# Design review: a minibinder against a blue copper domain protein

The target was a blue (type 1) copper domain-containing protein from Actinomycetota.

Target sequence: MTPRLSLRTTFAALVAVSALSACGGGTSAPAQTVPTDAGLVVTAVKTIRFDASEYTATAGDIKVAYSNEDSVRHTLVVVKDGTKVPNFKLVVAQKGAVDVAAVNLTTGSYTLICDVPGHQNMKATLTVS

Starting binder, 63 residues: QSLMEMYLDFKVIATIILGMAVNEFVKNNPGLSQKERDRISQTAIKALYKILDELEKEVKKLQ

In silico complex, binder last:
């Protein structure tokens, strides 16, 4: 525990990092909050679940925000017809983590999963229309 | 690495091991429906979290 990261450093780091944390293309940066313009919001919750069993989104480039209310690492990937949608994976390593990226999806039915080995119970349907 | 951080790493590992063991059990019982497999898996996970919650209380006392 650091008693304070320095009042100067803490103030600047919190503001600057939060403002600059959003990124696309599946590359994660620490994001502290869920963006208000996300097209799909998913939360990992305790007992290795997502916060809903069904989700919806509008076809096209979908900004996905993923947050962790559980205390273990979780991932989010999209599956269509048994195959992972490529170049998309969100990772929330600890409680309070947020990850954001965009994925392009056409109209159809998808499955959201956590791909951590042993977390196969953690799944939900995604209907894109 | 603090004791709480080591415990959280242990918790991750515990969920992986339990999940893989439960998966092996349900795969060896092919007559189970998907709903029954999901129920068995969630029952095991919930029981593990009860155990982990008690262990976390002990870890907090030691730090």
């Amino acid at each position: 525990m650091t008693p304070r990261l320095s009042l100067r450093t803490t103030f600047a780091a919190l503001v600057a990092v939060s403002a600059l944390s959003a990124c696309g293309g599946g590359t994660s940066a620490p994001a502290q909050t869920v963006p208000t313009d996300a097209g799909l919001v998913v939360t990992a919750v305790k007992t290795i679940r997502f916060d809903a069993s069904e989700y919806t989104a509008t076809a096209g480039d979908i900004k996905v925000a993923y947050s962790n209310e559980d205390s273990v690492r979780h991932t989010l990937v999209v599956v269509k017809d048994g195959t992972k949608v490529p170049n998309f994976k969100l990772v929330v390593a600890q409680k309070g983590a947020v990850d954001v990226a965009a994925v392009n999806l056409t109209t159809g039915s998808y499955t959201l999963i956590c791909d951590v080995p042993g977390h196969q119970n953690m799944k939900a349907t995604l209907t894109v229309s | 690495q603090s004791l709480m951080e080591m415990y959280l790493d242990f918790k991750v590992i515990a969920t992986i091991i339990l999940g893989m063991a439960v998966n092996e059990f349900v795969k060896n019982n092919p007559g189970l429906s998907q709903k029954e497999r999901d129920r068995i898996s969630q029952t095991a996970i919930k029981a593990l979290y009860k155990i982990l919650d008690e262990l976390e209380k002990e870890v907090k006392k030691l730090q």

The site consisted mostly of target loops, met by two binder helices. Helix 1 lay against target I48, S71, V72 and the loop running from V116 to Q120. Helix 2 covered target K46 to R49 and reached target D70, N121 and K123. Below, residues belong to the binder unless identified as the target's.

All structures and binding effects here were predicted by computation, not measured in a laboratory. Each mutant was made from the best design so far and compared with it.

## I16M + Q34N + I45L

I16 rested on target V116 and P117, Q34 grazed target K123, and I45 lay against target T47 and I48. The mutant's predicted affinity was similar to that of the starting design, which was retained.

M16 and L45 kept the same partners, suggesting that both sites accepted other hydrophobic shapes. N34 had no lasting contact. The D38 salt bridge to target K123, the Q42 hydrogen bond to target N121 and the K46 contact with target T47 disappeared.

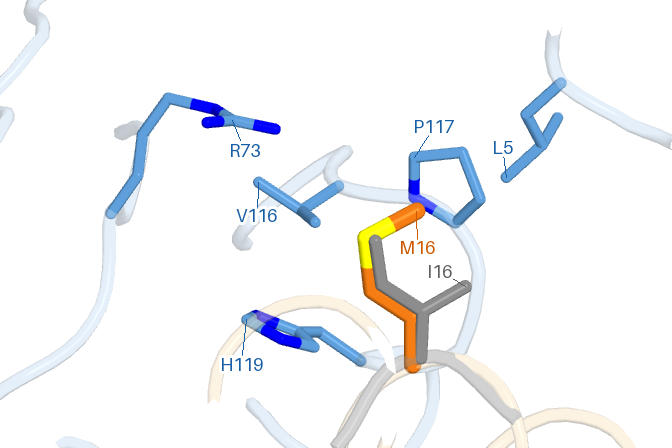
I16M, with the old side chain (gray) overlaid on the new (orange), near target V116, P117 and H119 (blue). Only one of the repeated predictions is pictured each time, with dashes for its possible hydrogen bonds; the text follows the consensus of the predictions, so the two can differ.

## M20Y + D53E

M20 in helix 1 touched target P117, and D53 in helix 2 formed a salt bridge with target K46. Carrying both substitutions, the binder was predicted to interact far more weakly.

Both contacts survived, but V12 left target V72, and the bonds from D38 to target K123 and Q42 to target N121 were lost. A rigid ring or a longer acid may have disturbed the fit.

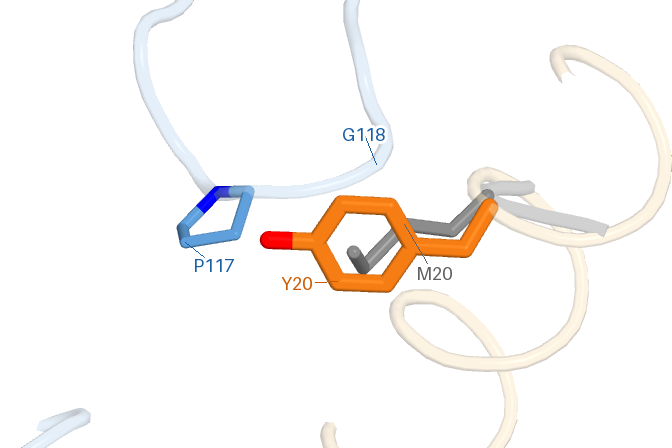
M20Y beside target P117 and G118, with the old binder overlaid on the new pose.

## T15P

T15, within helix 1, contacted target I48 and hydrogen-bonded to target H119. In the prediction, proline seemed to diminish affinity greatly.

P15 still met target I48, but the hydrogen bond vanished and the binder shifted, separating K11 and V12 from the target's S71–V72 patch. Proline lacks a backbone amide hydrogen and probably distorted the helix.

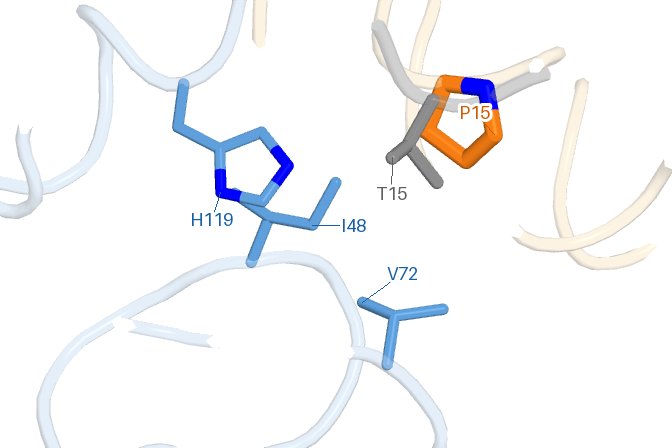
T15P among target I48, V72 and H119.

## G19S

G19 in helix 1 made a backbone hydrogen bond with target Q120. With serine there, the binder was expected to bind far less avidly.

No reliable bound arrangement emerged. Glycine probably let the helix approach the target loop so closely that even a small side chain would not fit.

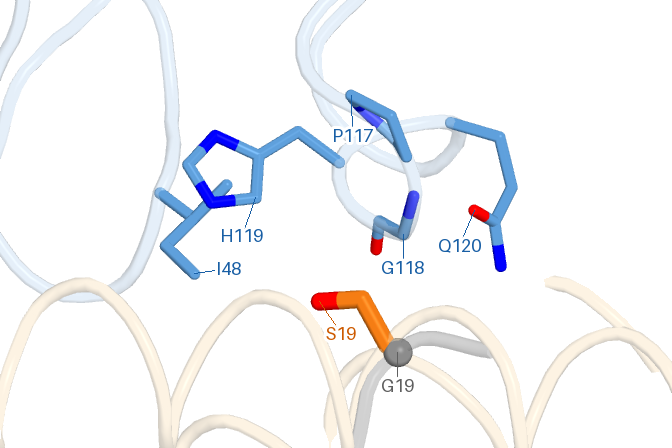
G19S superimposed on the earlier pose, near target G118, H119 and Q120.

## K46E + Y49I + D53E

On helix 2, K46 touched target T47 and D53 paired with target K46. Y49 spanned target K46, T47, I48 and D70, hydrogen-bonding to the last. For predicted binding, the combination was highly detrimental.

E46 and E53 preserved their contacts, whereas I49 reached only target T47. Target N121 traded its hydrogen bond with Q42 for a backbone one with D38. Losing the tyrosine's broad ring and hydroxyl was the likeliest cause, though this was not isolated.

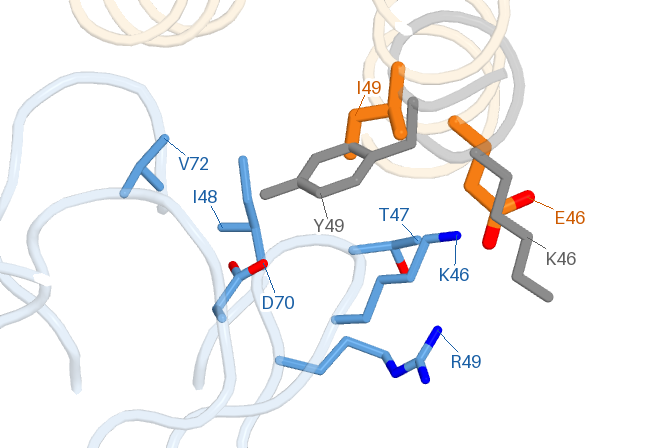
Binder Y49I and K46E facing target K46, T47, I48 and D70.

## V12Y + G19H + K46L

V12 sat on target V72, G19 bonded to target Q120, and K46 met target T47. Against the best design so far, this mutant was computed to bind much more weakly.

It could not be placed with confidence. Since serine alone had been costly at position 19, crowding by histidine was a plausible explanation.

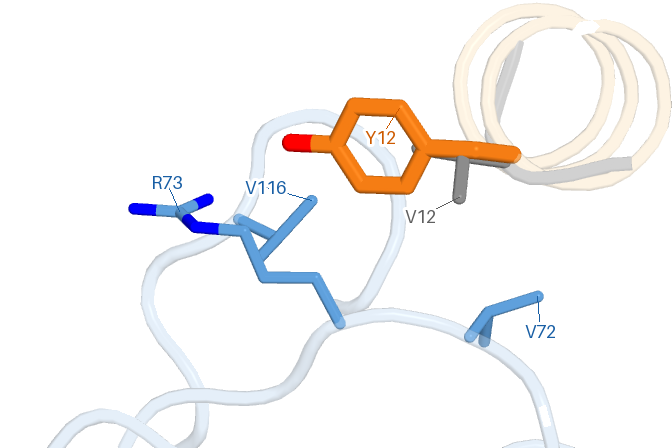
V12Y mapped onto the earlier pose, beside target V72, R73 and V116.

## I16Q + Y49F

I16 covered target V116 and P117, while the Y49 side chain lay along target K46 to I48 and bonded to target D70. Modelled affinity was far lower for this mutant.

Its position on the target was uncertain. Glutamine brought a polar amide to a nonpolar patch, and phenylalanine lacked the tyrosine hydroxyl; either could have been responsible.

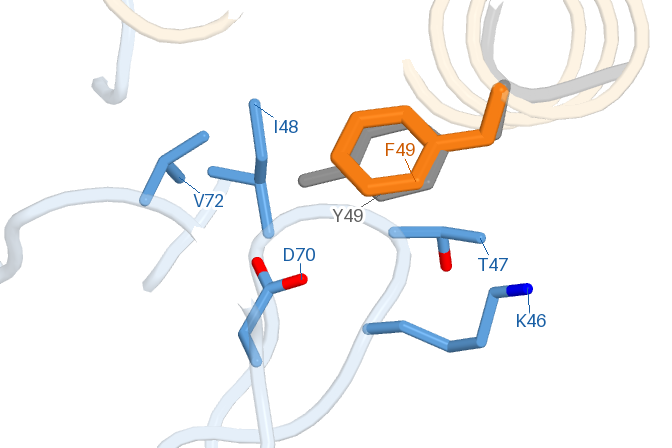
Y49F set on the earlier pose, near target K46, I48 and D70.

## G19A + N23G + I45R

G19 and N23 both met target Q120, and I45 rested on target T47 and I48. Carrying these substitutions, the binder formed a much weaker predicted interaction.

No dependable complex resulted. Alanine may have crowded the loop, glycine may have loosened helix 1, and arginine may have been ill suited to a hydrophobic contact.

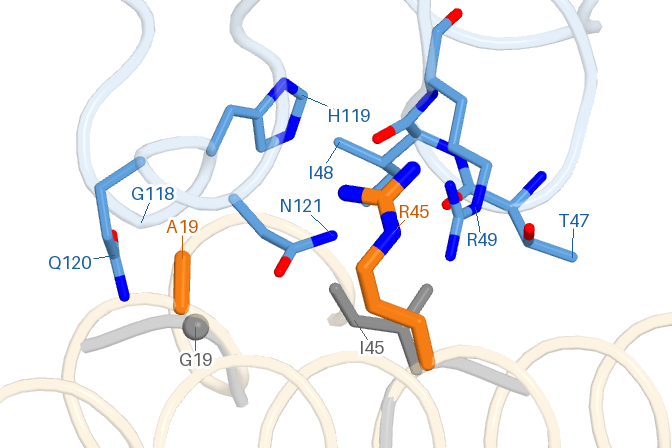
I45R and G19A on the earlier pose, with target T47, I48, H119 and Q120.

## N23T + I45L

N23 leaned on target Q120, and I45 on target T47 and I48. The pair seemed to diminish computed affinity.

T23 gained a hydrogen bond to target Q120, but G19 lost its own. L45 packed as before, while the D38 bridge to target K123 and the Q42 bond to target N121 went missing. Because I45L had appeared in a neutral mutant, suspicion fell more on N23T.

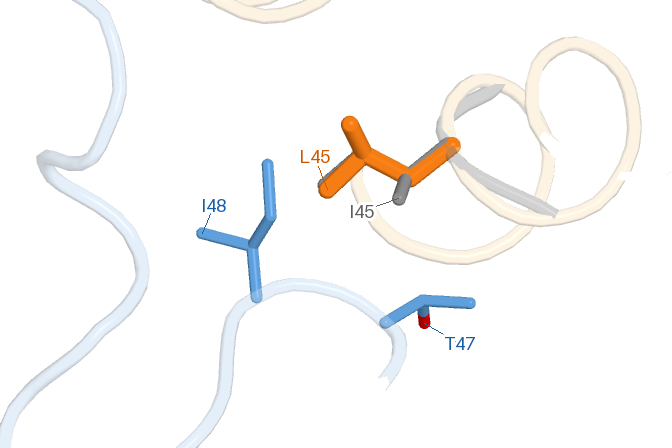
I45L against target T47 and I48, with the old binder overlaid on the new pose.

## L8I

L8 in helix 1 only brushed target S71. With isoleucine, the binder was expected to bind about as before, and the substitution was not kept.

I8 made the same glancing contact, consistent with an exchange of similar hydrophobic residues at the rim.

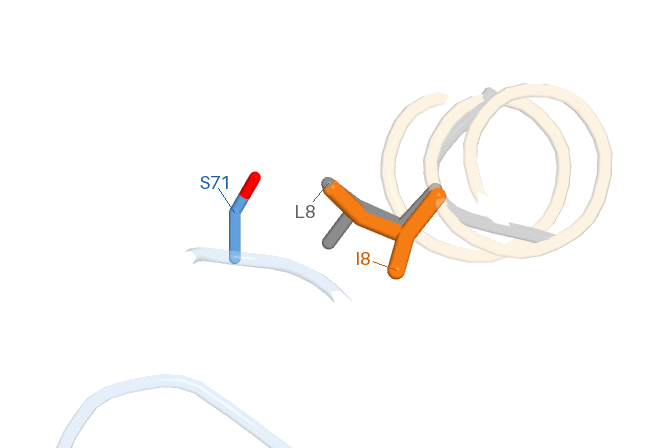
L8I next to target S71.

## L8K

The same leucine, at the fringe of the site by target S71, became lysine. For modelled binding, this was severely detrimental.

The mutant had no trustworthy placement, which so marginal a contact did not explain. Leucine may have supported the binder's own fold.

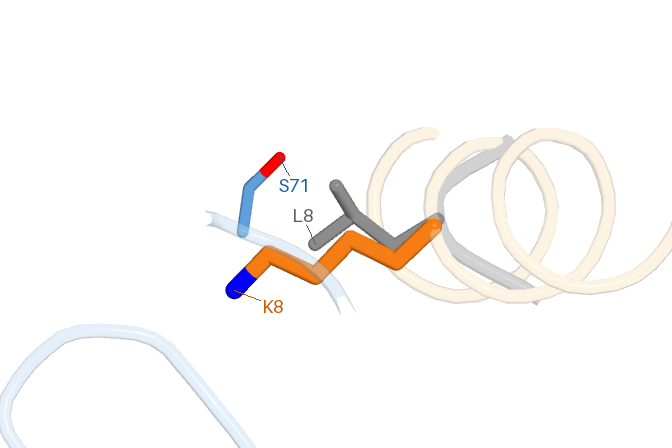
L8K superimposed on the earlier pose, next to target S71.

## N23Y + Y49S

N23 touched target Q120, and Y49 covered target K46 to I48 and D70. This mutant was predicted to bind far more weakly than the best design so far.

Its binding geometry was unresolved. Serine was probably too small to replace the tyrosine, although added bulk at position 23 could also have interfered.

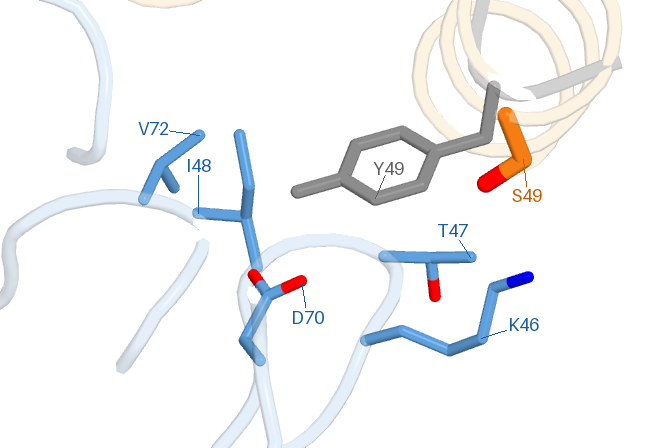
Y49S on the earlier pose, opposite target K46, T47, I48 and D70.

## T15Y

T15 sat against target I48 and H119. With tyrosine in its place, predicted affinity was much lower.

No convincing pose was found. The space that held a compact threonine was probably too tight for an aromatic ring.

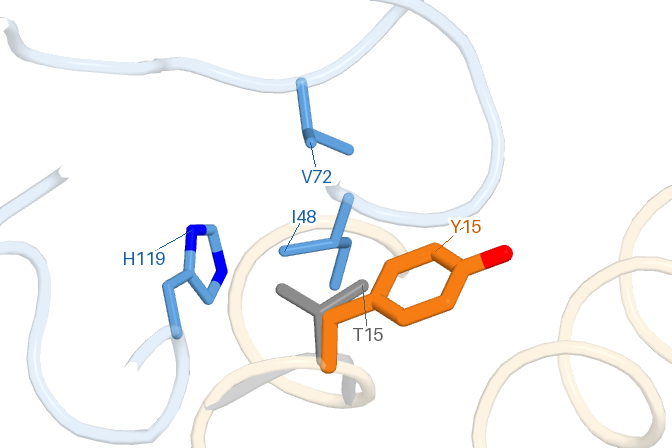
T15Y mapped onto the earlier pose, among target I48, V72 and H119.

## L8Q + T15H + Q42E

L8 skimmed target S71, T15 bonded to target H119, and Q42 in helix 2 hydrogen-bonded to target T47, R49 and N121. Carrying all three substitutions, the binder had a far weaker computed interaction.

It could not be positioned reliably. Positions 8 and 15 had each been sensitive alone, so the cost of replacing the Q42 amide, a hydrogen-bond donor, remained unknown.

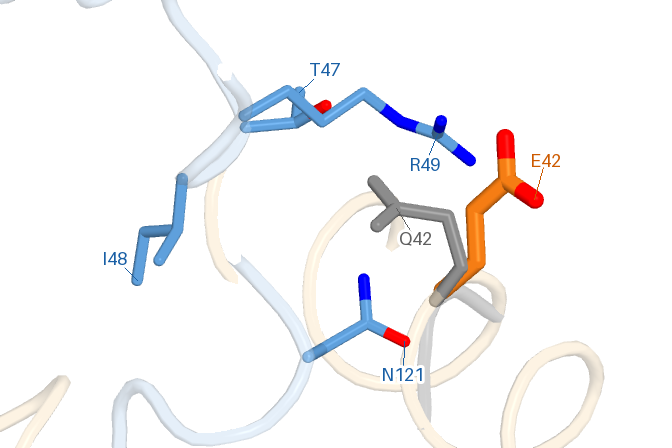
Q42E set on the earlier pose, near target T47, R49 and N121.

## S41N

S41 in helix 2 touched target N121. Asparagine seemed to enhance predicted affinity, and this mutant became the best design so far.

N41 kept that contact and also reached target Q120, packing against it and forming a hydrogen bond. The longer amide probably bridged a gap that serine could not, outweighing the loss of the Q42 bond to target N121.

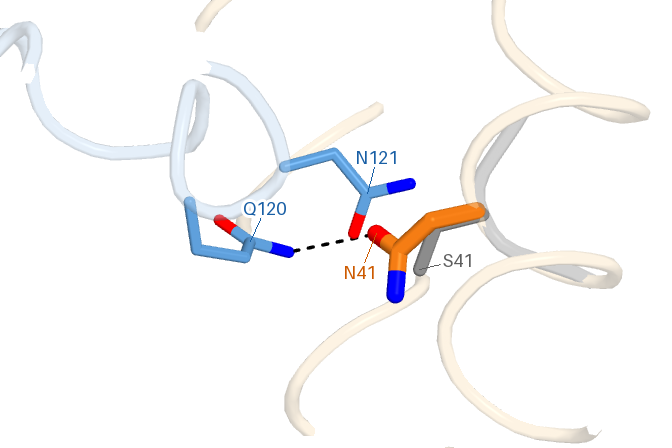
S41N beside target Q120 and N121, with the old binder overlaid on the new pose.

## Q1M + Y49R

Q1, at the N terminus, had no persistent target contact, whereas Y49 lay across target K46 to I48 and D70. With these substitutions, the binder was expected to bind much less avidly than the S41N design.

No credible complex emerged. Arginine was the likelier cause, since it removed the ring and would have put positive charge near target K46.

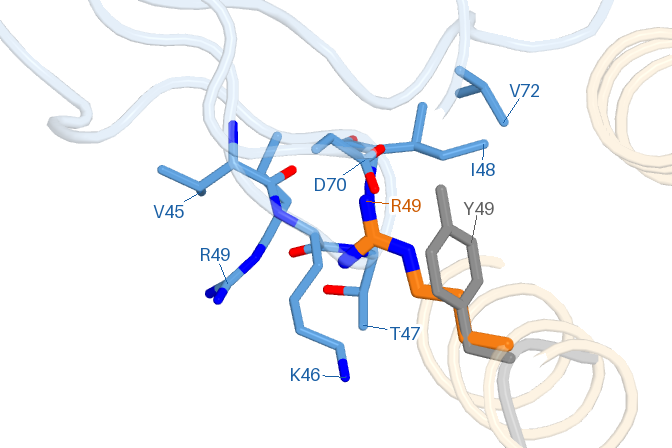
Y49R on the earlier pose, facing target K46, T47, I48 and D70.

## V12Y + Y49Q

V12 contacted target V72, and Y49 linked target D70 with the target's K46 to I48 stretch. For predicted binding, the pair was strongly detrimental.

The pose was again uncertain. Glutamine could form hydrogen bonds but probably could not supply the ring's packing surface. A penalty from the bulkier Y12 was also possible.

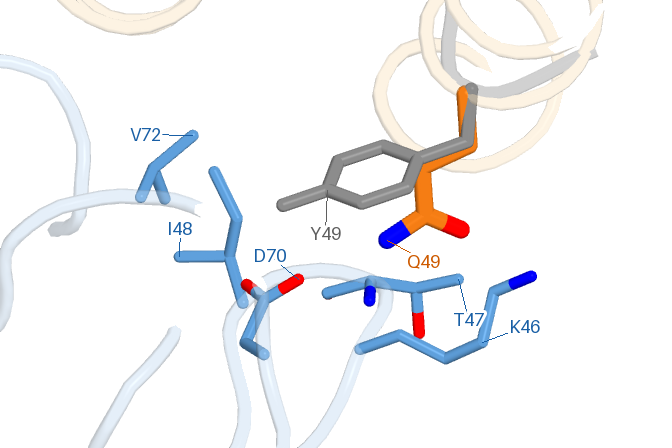
Y49Q superimposed on the earlier pose, near target K46, I48 and D70.

## I16M + K46E

I16 lay on target V116 and P117, and binder K46 on target T47. The mutant was computed to bind more tightly than the S41N design, and both substitutions were carried forward.

The new residues kept the same partners and T15 lost its hydrogen bond to target H119, so the contacts did not explain the gain. Flexible methionine may have fitted better, or glutamate may have complemented the positive charge of target K46 and R49. Neither was tested alone.

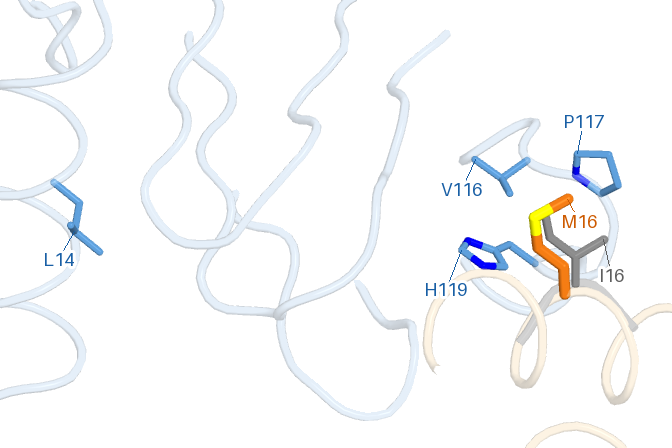
I16M against target V116, P117 and H119.

## D9E + V12E + I45M

D9 in helix 1 had no stable target contact, V12 touched target V72, and I45 met target T47 and I48. Predicted affinity was higher than for the best design so far, and all three substitutions were kept.

E12 still lay against target V72 and added a salt bridge to target R73. M45 retained its partners, and E9 stayed unengaged. T15 regained its bond to target H119, while target N121 gained packing and a backbone hydrogen bond with Q42 and lost a backbone bond with D38. The new salt bridge was a plausible contributor, though its share could not be separated.

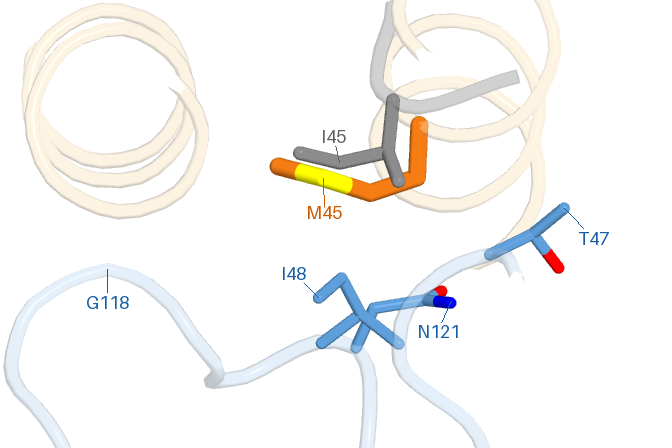
I45M among target T47, I48, G118 and N121.

## Final design: D9E + V12E + I16M + S41N + I45M + K46E

This last mutant was the best overall. Its interface was modelled with confidence, and its predicted binding was far better than that of the starting design.

Final sequence: QSLMEMYLEFKEIATMILGMAVNEFVKNNPGLSQKERDRINQTAMEALYKILDELEKEVKKLQ

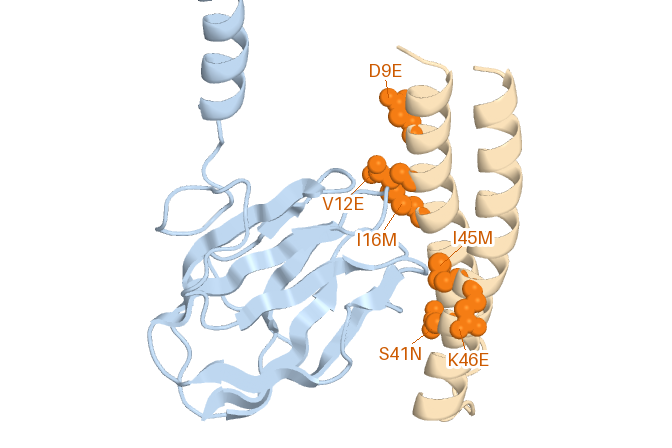
The final complex, with the target pale blue, the binder pale orange and the substituted side chains as orange spheres.

## What this target wants from a binder

On helix 1, the predictions favored a close fit to the target's V116 to Q120 loop: compact threonine at 15, glycine at 19, and hydrophobic side chains at 16 and 20 over target P117, both methionine in the final design. Asparagine remained at 23 beside target Q120, and K11, never varied, held target S71 and V72. Glutamate at 12, part of a favored combination, paired with target R73 while preserving its packing.

On helix 2, they favored tyrosine at 49, with its ring across target K46 to I48 and its hydroxyl available to target D70. Every mutant lacking it fared far worse, although each carried other substitutions. Asparagine at 41, reaching target Q120, gave the only predicted gain traced to a single substitution. The best design also had a glutamine amide at 42, a hydrophobic residue at 45 against target T47 and I48, glutamate at 46, and aspartates at 38 and 53 opposite target K123 and K46.

The predictions argued most directly against lysine at 8, proline or tyrosine at 15, and even a side chain as small as serine at 19. Mutants with several substitutions also cautioned, less conclusively, against tyrosine at 12 or 20, a polar residue at 16, arginine at 45, and replacing N23, Y49 or D53.